Q: The target is a DUF6894 family protein from Nitrobacteraceae: MTRYFFPLLGGIRLSDDSGIDLPNRGAAIEHAARIARGVAKGTPNYAGPSRFVVVINESGEEVFRAPVQHRN

The starting binder is a nanobody, numbered sequentially along its chain: QVQLQESGGGSVQAGGSLRLSCVASGSISSIILMDWYRQAPGKQRELVAGISRGGETVYGDFVKGRFTISRDNAKNTVYLQMDSLKPEDTAVYYCAALSFNLSRGLNTYWGHGTQVTVSS

The predicted pose of the binder on its target:
């Protein structure tokens, strides 16, 4: 189990101060994809090119990013 | 701020069923995900099931079709129907809500947990 953080990038940086413990990088990537889809649906004006949910591990390293895509 | 209250835990024999409920209150319009996690003694917390605002569901691999997550938007309540329970399902079950808005970013809120005990 490692703590992962999911800040949003592509404008004003939006932090994730608490994070969540997940068993591995694959679980963190899945969590990020779920966040990105939820943000896109709930905040459609935020979606677009250069908008990402970023996965940061406990060492502060970026290990993945999921695009926040606006549908159609 | 989001407040979460779990209910429906208890003791049951192997093969039995329970239904957990999680009621959300407060700033619920910003919630994008509602999830159930569990933690057994000496074990790490793990995802059991999750449901998005759009109704997409996910399940932990160990669920194997035995649990079903659902939501009643009118009651701001998420349910976890647990069937074919095994002793290995014994844990504290936590509701979690993930919220997002442009002023505060991403925040995770947790309930207090409800105990599920499955005896053989």
């Amino acid at each position: 189990m490692t703590r992962y953080f999911f800040p949003l990038l592509g404008g004003i940086r939006l932090s994730d101060d608490s994070g969540i413990d997940l068993p591995n990088r694959g679980a963190a990537i899945e969590h990020a994809a779920r966040i990105a889809r939820g943000v896109a649906k709930g905040t459609p004006n935020y979606a677009g090119p250069s908008r990402f949910v970023v996965v940061i591990n406990e060492s502060g390293e970026e290990v993945f990013r999921a695009p926040v895509q606006h549908r159609n | 701020q989001v407040q979460l209250q779990e209910s429906g835990g208890g003791s049951v024999q192997a093969g039995g069923s329970l239904r957990l409920s999680c009621v959300a209150s407060g700033s619920i319009s910003s919630i994008i995900l509602m999830d159930w996690y569990r933690q057994a003694p000496g074990k790490q917390r793990e995802l059991v099931a999750g449901i998005s605002r759009g109704g997409e569901t996910v399940y932990g691999d160990f669920v194997k079709g035995r649990f079903t997550i659902s939501r009643d938007n009118a009651k701001n309540t998420v349910y976890l129907q647990m069937d074919s329970l095994k002793p290995e399902d014994t844990a504290v079950y936590y509701c979690a809500a993930l919220s997002f808005n442009l002023s505060r970013g991403l925040n995770t809120y947790w309930g207090h947990g409800t105990q599920v005990t499955v005896s053989s």

A: All structures and binding effects here are computed, not measured.

Q: Is binding enhanced by G to E at position 50?

A: No, predicted binding is greatly diminished. This CDR2 glycine only grazes target R34. Glutamate forms a salt bridge with that arginine, but binder D35 loses its own, and binder L106 loses a backbone hydrogen bond to target S15. The new acid seems to displace an existing partner.

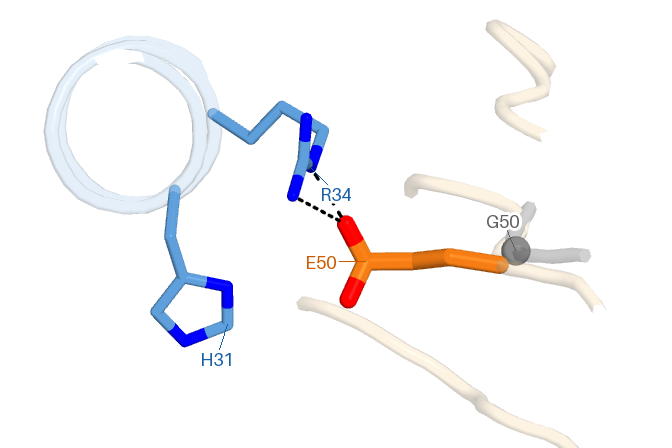
G to E at position 50 near target H31 and R34, with the old side chain gray, the new one orange and target residues blue. Throughout, dashed lines are the polar contacts of just the one model drawn; the text follows the consensus of the predictions, so the two can differ.

Q: Is it bad news to combine E to D at position 56 with V to A at position 58?

A: No, the prediction is neutral. Both CDR2 side chains shorten: position 56 loses its salt bridge to target R37, and position 58 most of its contact with target R34. Binder L33 gains contact with target I35, which may compensate.

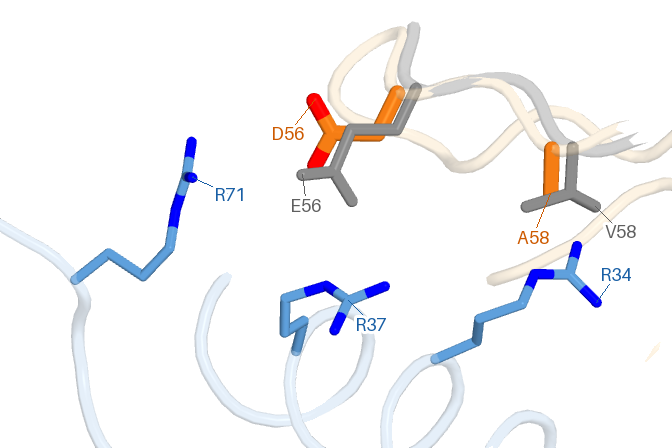
E to D at position 56 and V to A at position 58, with target R34, R37 and R71.

Q: With V to L at position 58 and L to F at position 106, is the mutant worse than the working design?

A: Yes, it is predicted to bind far worse. Binder L58 adds contact with target E30. In CDR3, F106 keeps target I35 but trades F6, D16 and the S15 hydrogen bond for L8 and V39. The ring may reposition the loop, though neither edit is tested alone.

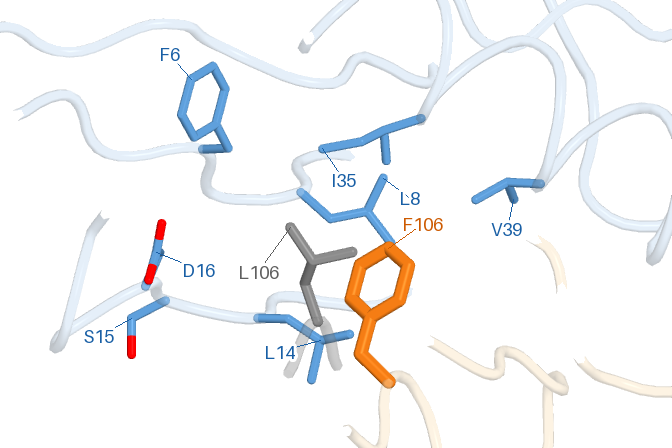
L to F at position 106, with target F6, L8, S15, D16, I35 and V39.

Q: Do G to D at position 50 and T to W at position 108 enhance binding?

A: No, modelled binding is sharply diminished. Originally, binder G50 brushes target R34, and T108 in CDR3 brushes target S18. The mutant has no reliable bound arrangement, so there are no new contacts to explain the drop.

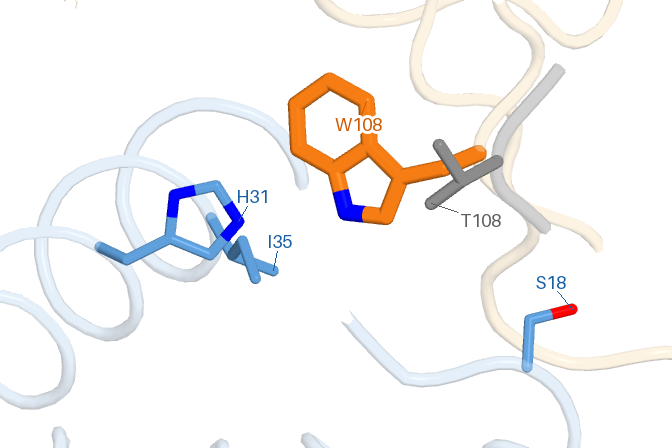
T to W at position 108, with target S18, H31 and I35.

Q: Is G to D at position 50 bad news alongside G to I at position 105?

A: Yes, predicted binding suffers badly. G105 in CDR3 lightly touches target L14 and S15 beforehand, and again the mutant cannot be placed with confidence. The shared aspartate is the natural suspect, given glutamate's effect there, but it is not isolated.

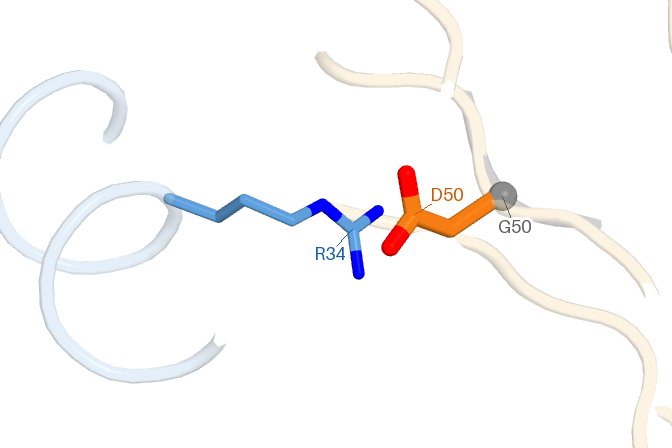
G to D at position 50 near target R34, with the mutant laid onto the earlier design's pose.

Q: Is the binder worse after I to G at position 32 and L to I at position 98?

A: Yes, it is expected to bind worse. I32 in CDR1 rests against target I35 and G38, while glycine makes no lasting contact. Position 98 in CDR3 shifts from target I35 to H31. Thinner hydrophobic cover on this helix may be the cost, even though binder L33 picks up target I35.

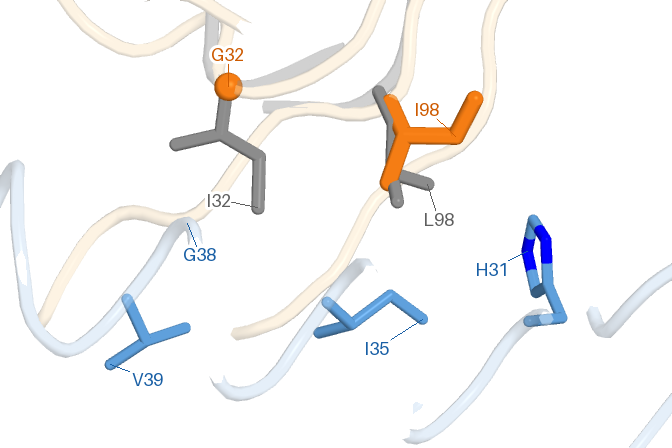
L to I at position 98 and I to G at position 32, with target H31, I35, G38 and V39.

Q: Is binding enhanced by G to S at position 105 with L to R at position 106?

A: No, it is greatly diminished in the prediction. Binder S105 only skims target L14. R106 meets target L8 and forms a salt bridge with D16, but gives up F6, I35 and the S15 hydrogen bond. Framework W110 also leaves target I20. The new charge pair apparently cannot cover these losses.

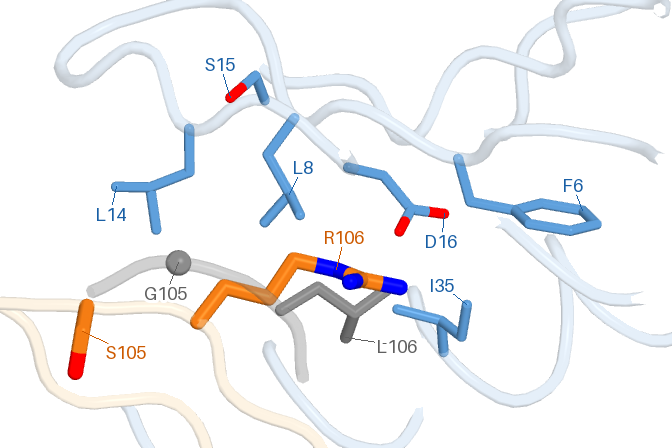
L to R at position 106 and G to S at position 105, with target F6, L8, L14, D16 and I35.

Q: Real talk, is G to Y at position 105 bad news?

A: No, predicted binding is about the same. Where glycine hardly touches, tyrosine lies against target residues 6 to 8 and 14 to 16, hydrogen bonding to the backbone of F6 and L8. However, binder F100 loses target L8 and L14, and binder L102 loses target T43, so the changes may cancel. The starting sequence remains the working design.

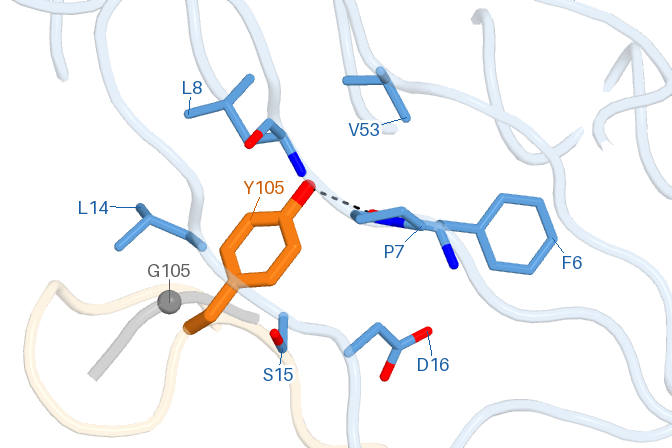
G to Y at position 105, with target F6, P7, L8, L14, S15 and D16.

Q: Is the binder worse after I to V at position 32, R to N at position 53 and G to A at position 54?

A: No, it is predicted to bind better, and all three edits carry forward. Binder V32 touches target G38 and V39 instead of I35 and G38. In CDR2, R53 only grazes target G42, whereas N53 contacts G38 and K41 and hydrogen bonds to the G38 backbone. Binder A54 firms up a faint contact with target K41.

Binder F100 gains target Y46, while binder L106 loses target D16 and the S15 bond. Target G38 has no side chain, which plausibly lets compact residues approach closely, but no single edit can take the credit.

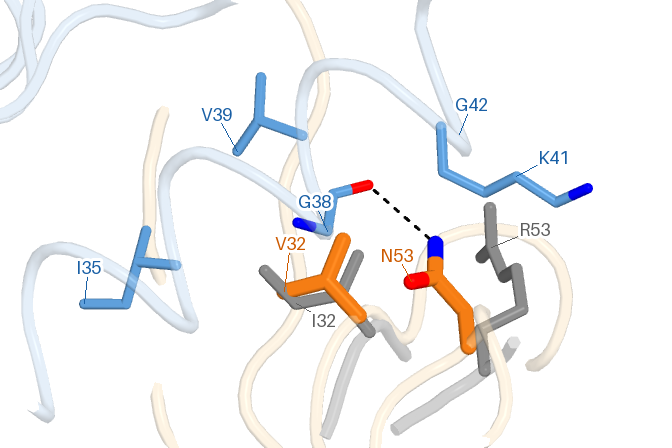
I to V at position 32 and R to N at position 53, with target I35, G38, V39, K41 and G42.

Q: Does G to H at position 50 enhance this new working design's binding?

A: No, computed binding falls steeply. Histidine turns a slight contact with target R34 into a hydrogen bond, but binder L33 and D35 lose their hold on that arginine, and binder E56 packs less against target R37. As with glutamate, a side chain here seems to take space the R34 network needs.

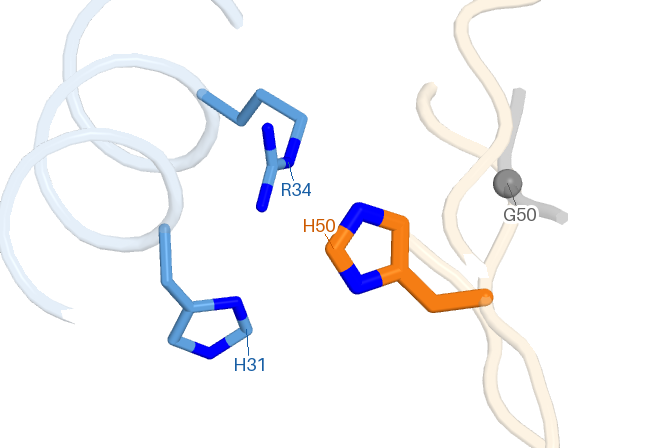
G to H at position 50, with target H31 and R34.

Q: Are E to D at position 56 and N to K at position 107 bad news?

A: No, good news: predicted binding rises, and both join the working design. The shorter acid keeps the salt bridge to target R37 while shifting its packing to R34. Position 107 in CDR3 has no stable target contact before or after.

Binder V32 gains target I35 and binder V58 gains target E30, while binder Q44 and N53 lose target M1 and K41, respectively. Aspartate also appears in the earlier neutral pair, so the gain may depend on context or on an indirect effect of the lysine.

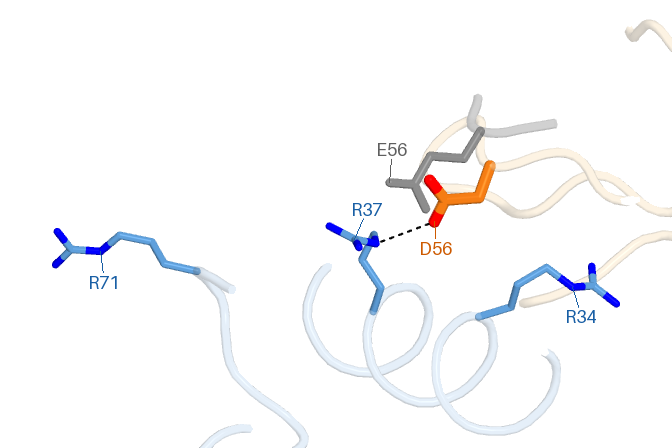
E to D at position 56, with target R34, R37 and R71.

Q: Is the binder worse with V to Y at position 32, N to S at position 53 and V to A at position 58?

A: Yes, far worse by prediction, with no dependable pose. The replaced residues contact the target helix from E30 to V39 and supply the G38 hydrogen bond. Disturbing all three may unseat the binder, but their shares are unknown.

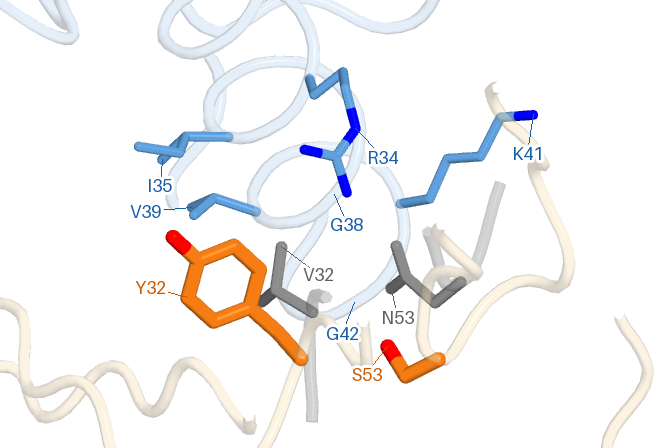
V to Y at position 32 and N to S at position 53, with target I35, G38 and V39.

Q: Is binding enhanced by V to R at position 32 and N to Q at position 53?

A: No, it is expected to be much diminished. Binder R32 leaves target I35 and hydrogen bonds to T43 and the G42 backbone. Binder Q53 loses the bond to target G38, and binder L102 loses target T43. These longer side chains may fit poorly so close to the helix.

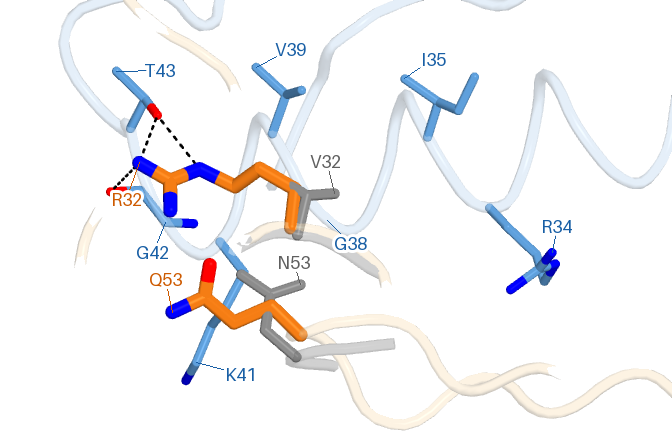
V to R at position 32 and N to Q at position 53, with target I35, G38, G42 and T43.

Q: Is N to W at position 53 with F to Y at position 100 bad news?

A: Yes, modelled binding suffers heavily. Tryptophan forfeits the hydrogen bond to target G38 and merely brushes K41 and G42. In CDR3, Y100 keeps target L8, V39 and T43 but swaps Y46 for L14. Binder V32 and L102 also lose contacts, although L106 regains its bond to target S15. Either edit could be responsible.

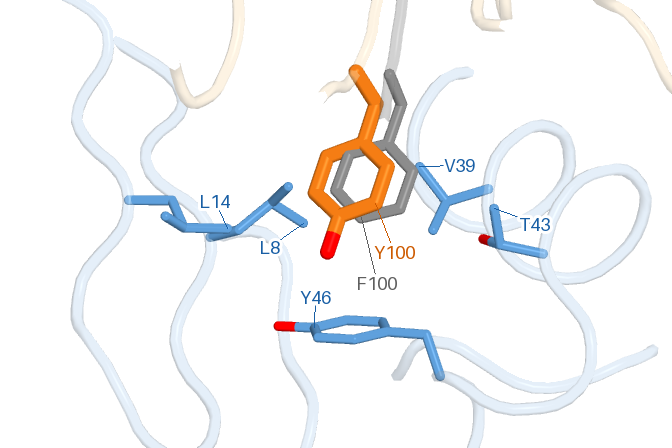
F to Y at position 100, with target L8, L14, V39, T43 and Y46.

Q: Is the mutant with G to V at position 105 worse than the working design?

A: Yes, it is predicted to bind worse. Glycine just touches target L14, while valine leans on D17. Despite gains elsewhere, binder F100 loses target L8 and V39, and binder L102 loses target T43. Like tyrosine, valine seems to disturb its CDR3 neighbours, but without compensating hydrogen bonds.

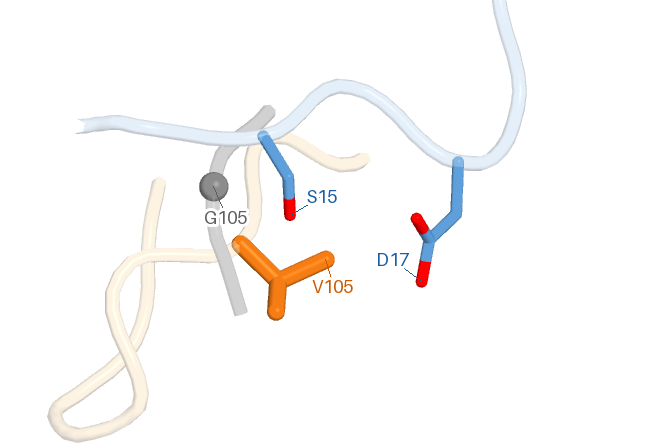
G to V at position 105 near target S15 and D17, with the old binder laid onto the new pose.

Q: Do L to M at position 33 and D to S at position 56 enhance binding?

A: No, predicted binding is far weaker. In CDR1, methionine extends leucine's contact with target R34 to H31 and I35, while binder V32 loses target I35. Serine holds neither target R34 nor R37. Losing the acid may matter, but an earlier mutant loses that salt bridge harmlessly, so methionine may contribute too.

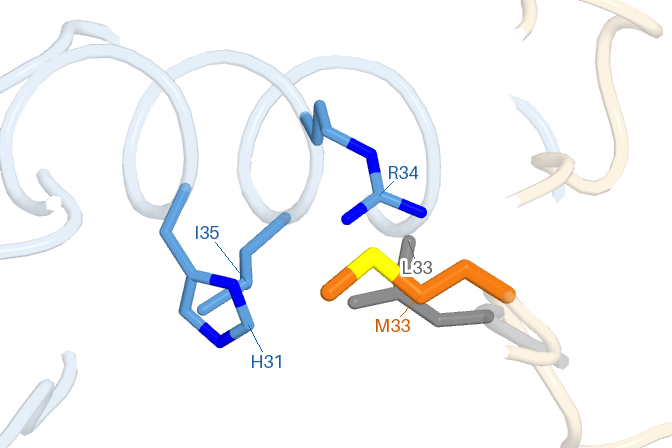
L to M at position 33, with target H31, R34 and I35.

Q: Is it bad news to make D to E at position 56, V to L at position 58 and F to Q at position 100?

A: Yes, computed binding suffers. Binder E56 still pairs with target R37, and binder L58 still meets target E30 and R34. Glutamine keeps target V39 and hydrogen bonds to T43, but loses L8 and Y46. Removing a ring from this mostly hydrophobic patch is a plausible, unproven cause.

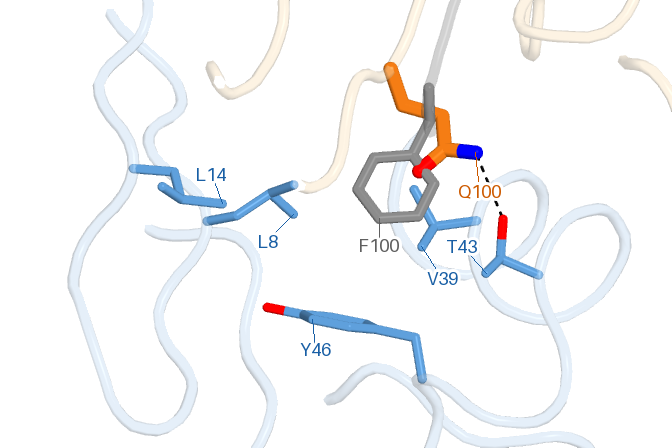
F to Q at position 100, with target L8, V39, T43 and Y46.

Q: Is the binder worse after L to K at position 106?

A: No, it is predicted to bind better, and the edit is kept. In the working design, leucine touches target L8 and I35. Lysine retains L8, hydrogen bonds to the target's F6 backbone and forms a salt bridge with D17, though it and binder V32 both lose target I35. Its carbon chain seems to preserve packing while its charged tip reaches polar partners.

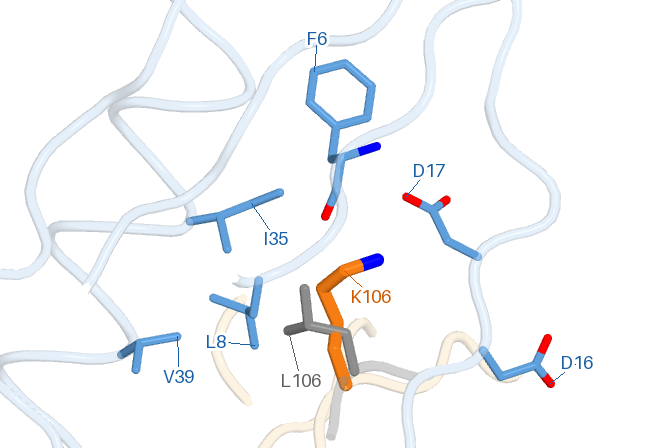
L to K at position 106, with target F6, L8, D17 and I35.

Q: Which design is best overall?

A: This one, predicted to bind far better than the start: QVQLQESGGGSVQAGGSLRLSCVASGSISSIVLMDWYRQAPGKQRELVAGISNAGDTVYGDFVKGRFTISRDNAKNTVYLQMDSLKPEDTAVYYCAALSFNLSRGKKTYWGHGTQVTVSS

It carries V32, N53, A54, D56, K106 and K107, and its modelled interface is confident.

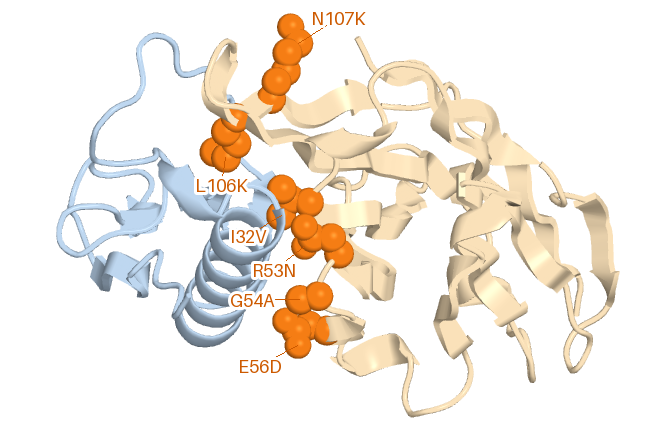
The final complex, with the target pale blue, the binder pale orange and side chains that differ from the start as orange spheres.

Q: What does this target want from a binder?

A: Around target R34 and R37, the predictions favor acids at binder positions 35 and 56, packing from L33 and V58, and glycine at 50, where every mutant tried fares far worse. Near target G38, they favor compact binder residues: V32, A54 and hydrogen-bonding N53. Larger replacements at 32 and 53 fare poorly, though only combinations test them.

In CDR3, they favor hydrophobic L98, F100 and L102, which together cover target L8, I12, I35, V39, T43 and Y46. Bulk at binder position 105 brings no gain. At 106 they prefer a lysine reaching target F6 and D17, whereas arginine and phenylalanine appear only in much poorer double mutants. Framework Y37, Q44 and L47 complete the interface against target I20, D21 and L22. Throughout, the predictions argue against adding a contact that dislodges binder D35 or F100.